Fitting an antibody to a plant cystatin

A tryptophan, the largest of the amino acids, sits beside a proline at this site on a cystatin domain-containing protein from a flowering plant. Around it, helices and strands offer a mix of greasy and charged side chains.

The target sequence: MSRISHSTLLIFLSLLLLLRRSGGALAGGWQPIPDPTDKYVVEIAKFAVEEHNNKTNSQLKFGRVLKGDEQVVSGMNYRLFVEANHEGGLDEYVTVVYDKPWEKLRTLTSFDKVV

The starting antibody Fv: VH: QVQLVQSGAEVKKPGSSVKVSCKASGGSLKYTPVSWVRQAPGQGLEWMGWIFPYFGKTNYAQKFQGRVIITADESSNTAYMELNSLKSEDTAVYYCAKDQNEFYYSSSSNSGDGLDIWGQGTMVTVSS VL: DIVLTQTPLSLPVSLGDQASISCRSSQSVVDSNGNTLLHWYLQKPGQSPKLLIYKVSNRFSGVPDRFSGSGSGTDFTLKISRVEAEDLGVYFCSQTGKELRITFGAGTKLELK

The predicted pose of the binder on its target:
Amino acid sequence: MSRISHSTLLIFLSLLLLLRRSGGALAGGWQPIPDPTDKYVVEIAKFAVEEHNNKTNSQLKFGRVLKGDEQVVSGMNYRLFVEANHEGGLDEYVTVVYDKPWEKLRTLTSFDKVV
Amino acid sequence: QVQLVQSGAEVKKPGSSVKVSCKASGGSLKYTPVSWVRQAPGQGLEWMGWIFPYFGKTNYAQKFQGRVIITADESSNTAYMELNSLKSEDTAVYYCAKDQNEFYYSSSSNSGDGLDIWGQGTMVTVSS
Amino acid sequence: DIVLTQTPLSLPVSLGDQASISCRSSQSVVDSNGNTLLHWYLQKPGQSPKLLIYKVSNRFSGVPDRFSGSGSGTDFTLKISRVEAEDLGVYFCSQTGKELRITFGAGTKLELK
Repeated sequence: MSRISHSTLLIFLSLLLLLRRSGGALAGGWQPIPDPTDKYVVEIAKFAVEEHNNKTNSQLKFGRVLKGDEQVVSGMNYRLFVEANHEGGLDEYVTVVYDKPWEKLRTLTSFDKVV
Repeated sequence: QVQLVQSGAEVKKPGSSVKVSCKASGGSLKYTPVSWVRQAPGQGLEWMGWIFPYFGKTNYAQKFQGRVIITADESSNTAYMELNSLKSEDTAVYYCAKDQNEFYYSSSSNSGDGLDIWGQGTMVTVSS
Repeated sequence: DIVLTQTPLSLPVSLGDQASISCRSSQSVVDSNGNTLLHWYLQKPGQSPKLLIYKVSNRFSGVPDRFSGSGSGTDFTLKISRVEAEDLGVYFCSQTGKELRITFGAGTKLELK
């Protein structure tokens, strides 16, 4: 039984992390978003708030993404926990967005206040 | 403003491979598709494929499926195109180009489309 | 894949002429959202292509208003109201299809008589 070197293990772990982000290669359950401040994640959250405001005639002001999960499907599902300003106070919301940019598709699936 | 700078000209023998780089500055390649387009001398434009680096997703033109590999390195903000089993008919200028396509939702109905930023091109000559 | 047919392949003009270039697609270039994904590029000698018109009729930033695009269905036209020397080169129509797959027409060379 050969032992795996430290360098080989690091390369293998790096490759596993890259595979987790590959669209269409790994479909499965929800995985934590490594960086909730990533520009793309923030843009999904802003879409969710704007779409919710339009659908419900609300005036939430996007604050930040607290955390979230992503799920590889035929595109990507995002489940984001978002802080937004409502009438001078900050409230927490959980939202789900389906995103498939190569088909120019982005849909707000749900948007709910967290108690 | 995003700018795309490609690697220098290459001369290759038939049967070998070439890997052309496309480095972005003034903005990230991560969040939009990057296409590769080639042009043989005196000929038109031929789309080879794209990569969407954030997702690691690729799409290749049928003609190049199995011979082309398009990759991206987020840390260096660079896209790559590798073409294998080179033939003389692969002699061409190879361009990288950024998609104007803004996949972010907007209150405006006029999202952009098309390849708005192009690299300077890389001449690849295949000869014995 | 969608085939784009440009006519003419060569268009000799005098400066100040109006020019018209046709592009016909083998099938619809309308996406599921109703956008018509037909674009025009200009390539001047020794240069990379440059985007002129996207989605049939939208001029890209910095493109003079003497350029206009029109069309519907499978028939599209690029017009130049008054040709200037800087407009000479090869014009390509292009389409973005399903899964953002791209094809180009063969090109139309706009050149002086």

Nothing here is measured: both the structures and the effects on binding are computer predictions. Numbering runs sequentially along each chain, without antibody conventions. Antibody residues are marked heavy-chain or light-chain, and all others belong to the target. Each variant is built on and compared with the best design so far, the template.

Would swapping the template for heavy-chain Y31->G/S106->G with light-chain D31->A improve our hit? Heavy-chain Y31 lies against D38, K39 and Y40 and hydrogen-bonds to D38. Heavy-chain S106 has no lasting contact, and light-chain D31 grazes K104. No, it is a predicted setback, and the template stays. The glycines only brush Y40 and E43, and the alanine has no steady partner. Losing the tyrosine's ring and hydroxyl is a plausible cost, though the mutations arrive together.

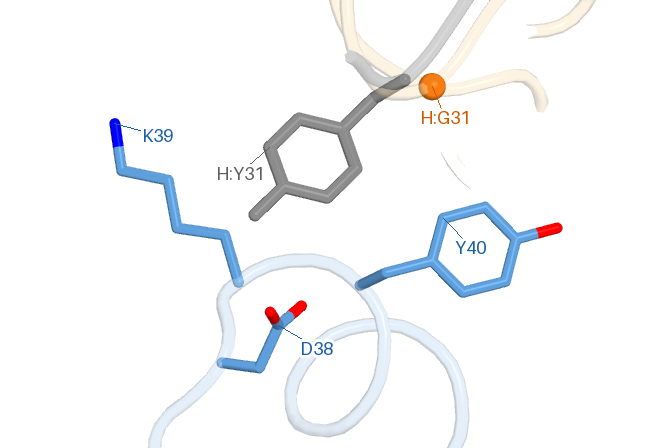
Heavy-chain Y31->G beside D38, K39 and Y40, with the old side chain gray, the new one orange and target residues blue. Only one of the repeated predictions is pictured each time, with dashes for its possible hydrogen bonds; a bond that most other predictions lack is treated as absent in the text.

Would heavy-chain S109->N be a step backward? This CDR-H3 serine makes no steady contact with the target. No, it is a predicted step forward and becomes the template. The asparagine makes no steady contact either, so the contacts leave the gain unexplained.

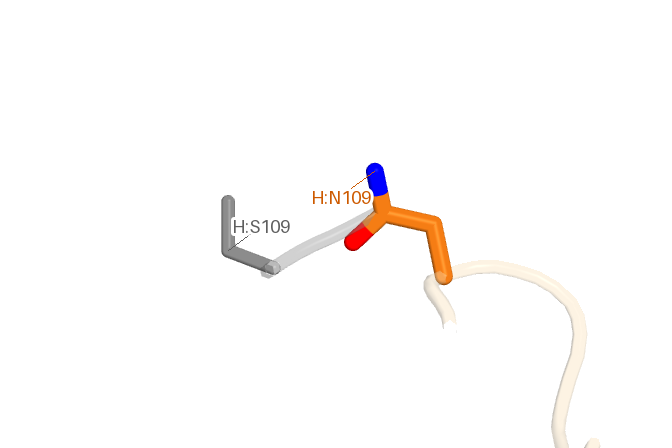
Heavy-chain S109->N, with the old binder laid onto the new pose and no target residue close enough to draw.

How does heavy-chain K30->Y/K57->A with light-chain E99->S change affinity? Heavy-chain K30 forms a salt bridge with D38, heavy-chain K57 rests on W102, and light-chain E99 sits near the like-charged E103. It probably lowers it sharply, by the prediction, so we keep the template. The tyrosine finds no partner, the alanine skims S22 and the serine skims W102. Other light-chain contacts with K104 rearrange. Giving up both lysines may outweigh any relief from charge repulsion.

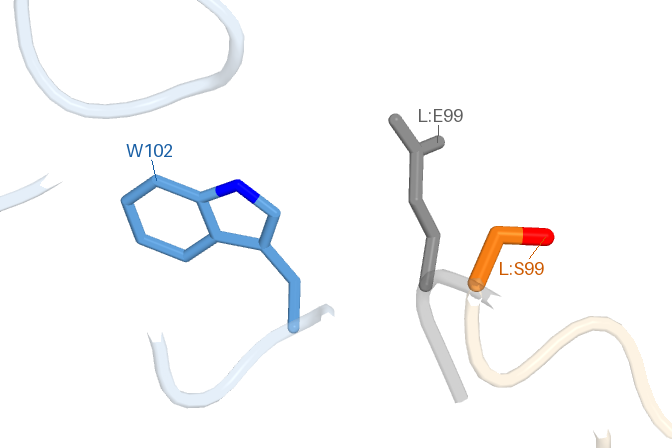
Light-chain E99->S near W102, with the old binder laid onto the new pose.

How does heavy-chain F55->S/F103->Q with light-chain L37->P look for binding? Heavy-chain F55 nestles among Y40, M76, P101 and W102, heavy-chain F103 covers K39, Y40 and E43, and light-chain L37 just reaches K104. Poor: predicted binding deteriorates badly, and the variant is dropped. It has no reliable placement on the target. Small or polar side chains probably cannot replace the two rings' greasy surfaces, and proline may also distort CDR-L1.

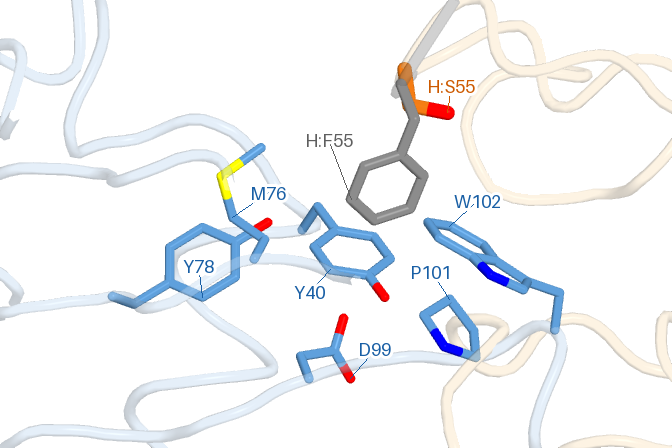
Heavy-chain F55->S laid onto the earlier pose, among Y40, M76, P101 and W102.

Tighter or looser binding after heavy-chain Y31->R/Y54->R/F55->Y with light-chain E99->Q? Heavy-chain Y31 meets D38, K39 and Y40, heavy-chain Y54 leans on Y40, and heavy-chain F55 touches Y40, M76, P101 and W102. Light-chain E99 is still close to E103. Tighter, the model says, and all four mutations carry forward.

The pose shifts. Heavy-chain R31 forms salt bridges with D38 and E70, hydrogen-bonds to Y78 and lies along Y40 and V41. Heavy-chain R54 pairs with E70 and rests on M76. Heavy-chain Y55 keeps its ring against M76, P101 and W102 while hydrogen-bonding to Y40, Y78 and D99. The neutral light-chain Q99 grazes W102. Salt bridges from heavy-chain K30 to D38 and heavy-chain E102 to K39 disappear. Better matching of the target's acidic side chains probably helps, but no single mutation can claim the gain.

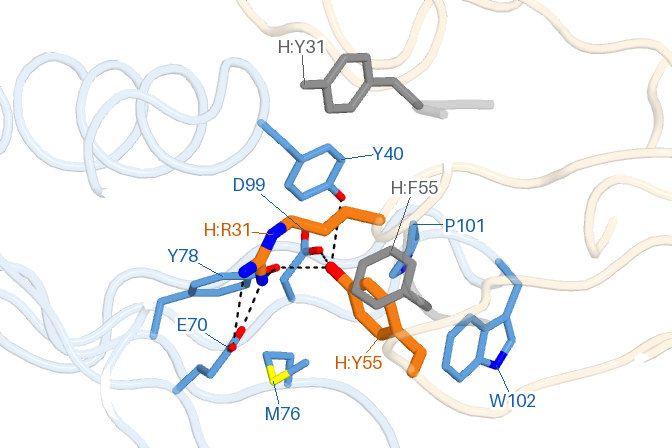
Heavy-chain F55->Y/Y31->R among Y40, E70, M76, Y78, D99, P101 and W102.

Would trading the template for heavy-chain K57->T/F103->G/S106->N with light-chain L100->I improve our hit? Heavy-chain K57 and light-chain L100 both press on W102, heavy-chain F103 touches Y40 and P101, and heavy-chain S106 hydrogen-bonds to E43. No, it is a major predicted setback, and we move on without it. The model cannot settle on a pose. Removing a ring while reshaping the neighbors of W102 may disturb too much packing at once.

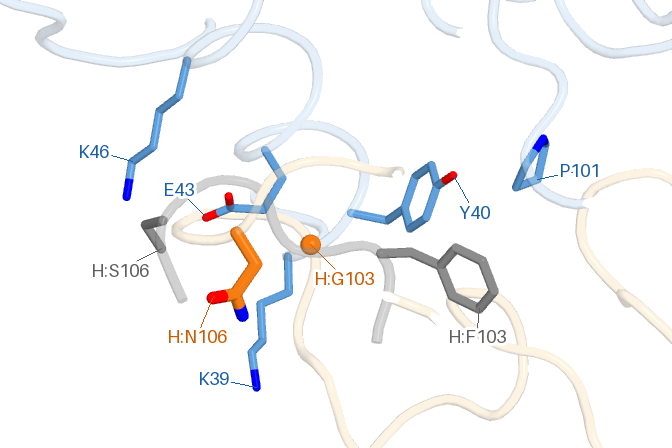
Heavy-chain S106->N/F103->G laid onto the earlier pose, near Y40, E43 and P101.

Would heavy-chain Y55->K be a step backward? The tyrosine fits against G75, M76, P101 and W102 and hydrogen-bonds to Y40, Y78 and D99. Yes, predicted binding worsens greatly, so the tyrosine stays. This mutation alone leaves no trustworthy pose. Lysine could in principle pair with D99, but its thin, flexible chain is probably a poor substitute for a flat ring here.

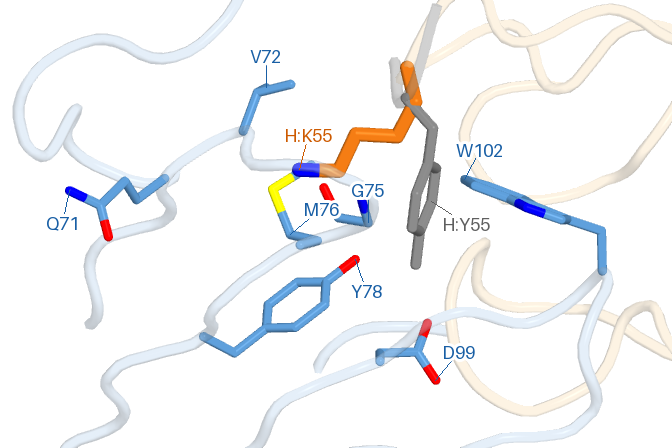
Heavy-chain Y55->K laid onto the earlier pose, among G75, M76, Y78, D99 and W102.

How does heavy-chain Y55->N/N110->D with light-chain L100->M change affinity? Heavy-chain Y55 occupies that same niche, heavy-chain N110 brushes K104, and light-chain L100 meets W102. Expected affinity falls steeply, and the template stands. Again no convincing pose emerges. Asparagine can hydrogen-bond but is short and has no ring, which fits the serine and lysine results, although the other mutations may contribute.

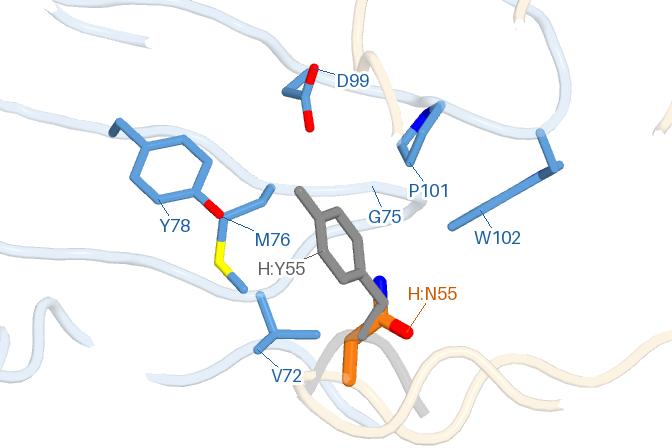
Heavy-chain Y55->N laid onto the earlier pose, among M76, Y78, D99, P101 and W102.

How does heavy-chain Y104->S look for binding? This tyrosine lies across K39, Y40 and E43. Unremarkable, with predicted binding about the same, so we retain the template. The serine only skims E43 and R106, and heavy-chain S106 loses its hydrogen bond to E43. Those contacts appear dispensable: a ring can touch the target without contributing much.

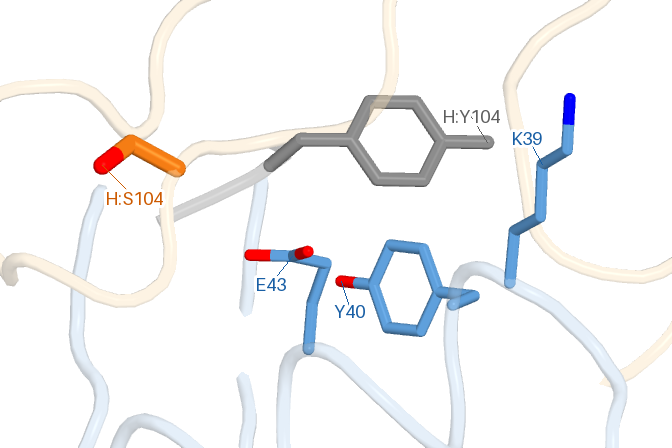
Heavy-chain Y104->S beside K39, Y40 and E43.

Tighter or looser binding after heavy-chain R31->V/R54->Y with light-chain Q99->S? Heavy-chain R31 pairs with D38 and E70 and hydrogen-bonds to Y78, heavy-chain R54 meets E70 and M76, and light-chain Q99 grazes W102. Much looser in the prediction, so none is kept. The pose moves, the valine and tyrosine both settle on Y40, and the serine still grazes W102. Neither heavy-chain replacement can form a salt bridge, which suggests that positive charge matters on this side of the site.

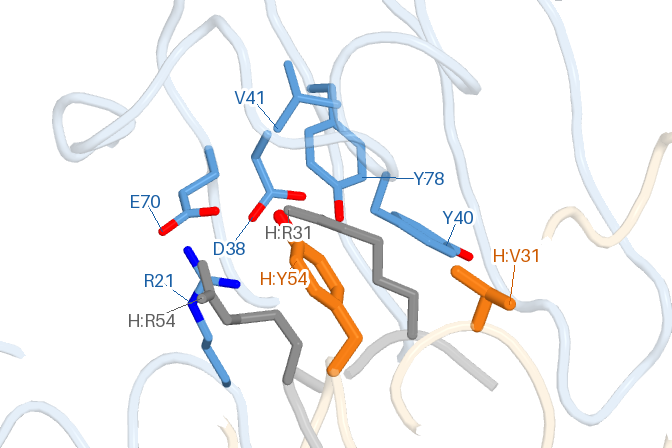
Heavy-chain R31->V/R54->Y near D38, Y40, E70 and Y78, with the old binder laid onto the new pose.

Would switching to heavy-chain R54->K/F103->Y/Y105->L with light-chain D31->E improve our hit? Heavy-chain R54 pairs with E70, heavy-chain F103 touches Y40 and P101, heavy-chain Y105 rests on F47 and E50, and light-chain D31 pairs with K104. No, the model calls it a setback, and the template holds. The lysine and glutamate preserve their salt bridges, but the new tyrosine only brushes Y40 and E43, and the leucine only brushes R106. Weaker CDR-H3 packing seems the likelier cause.

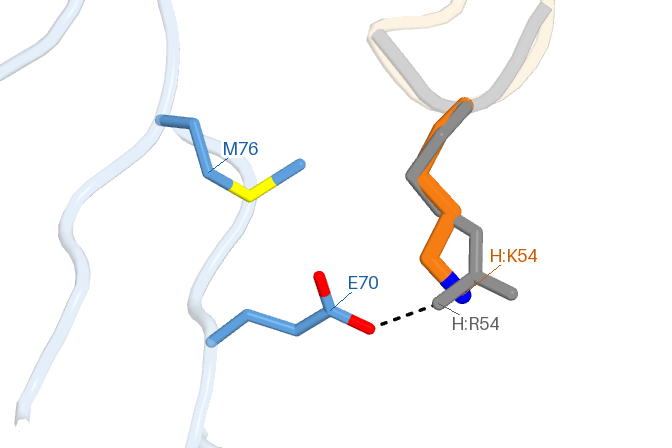
Heavy-chain R54->K beside E70 and M76.

Would heavy-chain G56->F/E102->H/Y105->F be a step backward? The glycine and glutamate have no steady target contacts, while the tyrosine lies on F47 and E50. No, it is a computed step forward, giving us a new template. Heavy-chain F56 reaches V72, heavy-chain H102 lightly touches Y40, and heavy-chain F105 settles against R106. Covering the greasy valine may help, as may removing a negative charge near an acidic surface, but their effects are not separated.

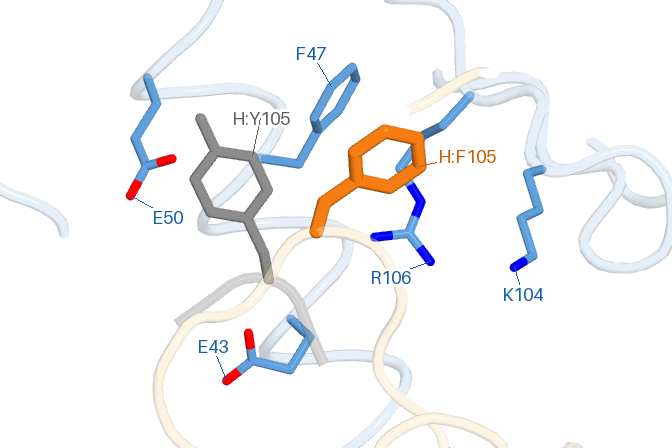
Heavy-chain Y105->F among E43, F47, E50, K104 and R106.

How does heavy-chain F103->W/Y104->H with light-chain S32->T/L100->F change affinity? In this template, heavy-chain F103 covers K39, Y40 and E43, and heavy-chain Y104 meets P101 and K104. Light-chain S32 skims K104, and light-chain L100 rests on W102. It probably lowers it, according to the model, and the variant is set aside. The tryptophan touches Y40 and P101 and makes a backbone hydrogen bond with R106. The histidine meets E43, the threonine grazes E103, and the phenylalanine spans W102 and K104. These contacts do not readily explain the loss.

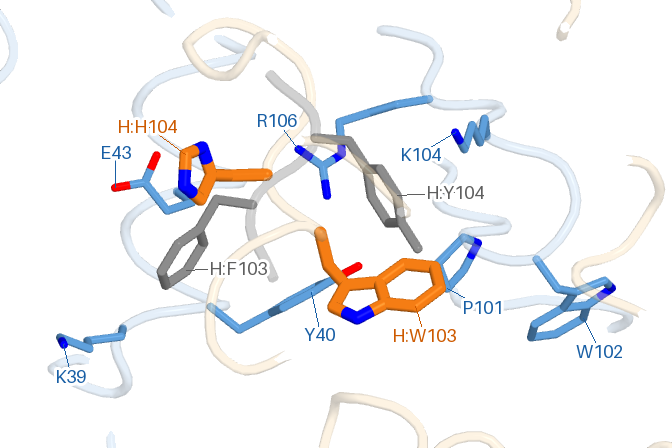
Heavy-chain F103->W/Y104->H near Y40, E43, P101, K104 and R106.

How does heavy-chain Y55->F with light-chain L37->I/Q99->S look for binding? Heavy-chain Y55 sits in its niche, hydrogen-bonded to Y78 and D99. Light-chain L37 grazes K104, and light-chain Q99 now hydrogen-bonds to E103. Poor: modelled binding drops a long way, and the template is unchanged. The phenylalanine still lies against M76 and W102 but has no hydroxyl for Y78 and D99. The isoleucine still grazes K104, the serine loses E103, and heavy-chain R54 lets go of E70, which heavy-chain K30 picks up. The missing hydroxyl may matter, but so may the light-chain serine, which has fared badly in every combination containing it.

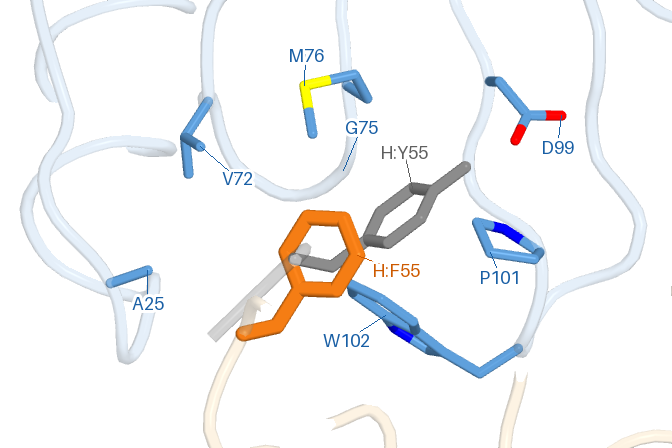
Heavy-chain Y55->F among V72, G75, M76, D99 and W102.

Tighter or looser binding after heavy-chain F52->Y/F56->G/S106->G? Heavy-chain F52 presses on P101 and W102, heavy-chain F56 covers V72, and heavy-chain S106 brushes E43. Looser, as predicted, so the template remains. The tyrosine keeps both partners, the glycine at 56 leaves V72, and the one at 106 skims E50. The loss is consistent with a useful V72 contact, though extra loop flexibility could also count.

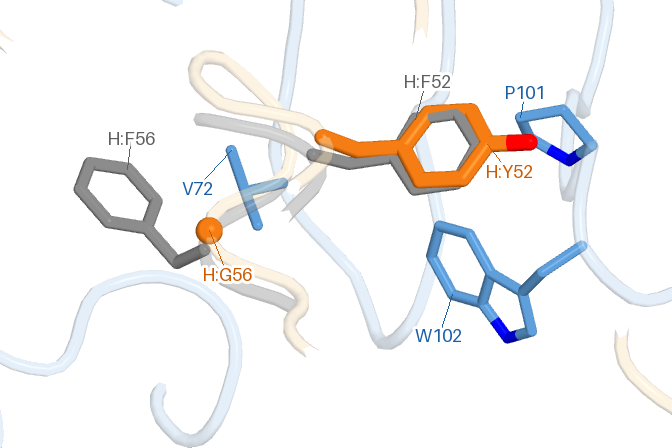
Heavy-chain F52->Y/F56->G beside V72, P101 and W102.

The best design overall combines heavy-chain Y31->R/Y54->R/F55->Y/G56->F/E102->H/Y105->F/S109->N with light-chain E99->Q. It is predicted to bind far better than the start, with a confidently modelled interface.

The final sequence: VH: QVQLVQSGAEVKKPGSSVKVSCKASGGSLKRTPVSWVRQAPGQGLEWMGWIFPRYFKTNYAQKFQGRVIITADESSNTAYMELNSLKSEDTAVYYCAKDQNHFYFSSSNNSGDGLDIWGQGTMVTVSS VL: DIVLTQTPLSLPVSLGDQASISCRSSQSVVDSNGNTLLHWYLQKPGQSPKLLIYKVSNRFSGVPDRFSGSGSGTDFTLKISRVEAEDLGVYFCSQTGKQLRITFGAGTKLELK

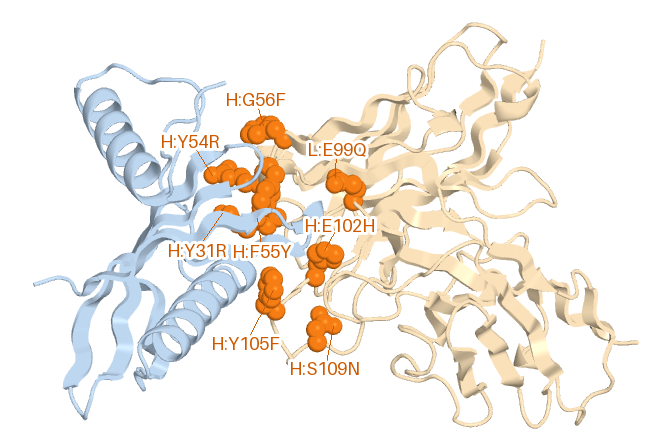
The whole final complex, with the target pale blue, the binder pale orange and side chains that differ from the start as orange spheres.

So what does this target want? The predictions favor close packing around P101 and W102, supplied by heavy-chain W50, F52, Y55 and K57 and light-chain L100. The clearest requirement is heavy-chain 55, ideally a tyrosine with its ring against M76 and W102 and its hydroxyl toward Y78 and D99. Avoid short or flexible polar replacements there.

On evidence from combined mutations, the predictions also favor arginines at heavy-chain 31 and 54 facing D38 and E70, and phenylalanines at heavy-chain 56, 103 and 105 against V72, Y40 and R106. Light-chain 99 appears to suit a neutral glutamine beside E103, while heavy-chain D113 and light-chain D31 supply negative charge to K104. Heavy-chain 104 has room for change, at least to serine. Avoid removing both arginines, replacing the ring at heavy-chain 103 with glycine or glutamine, or stripping away the side chains that surround W102.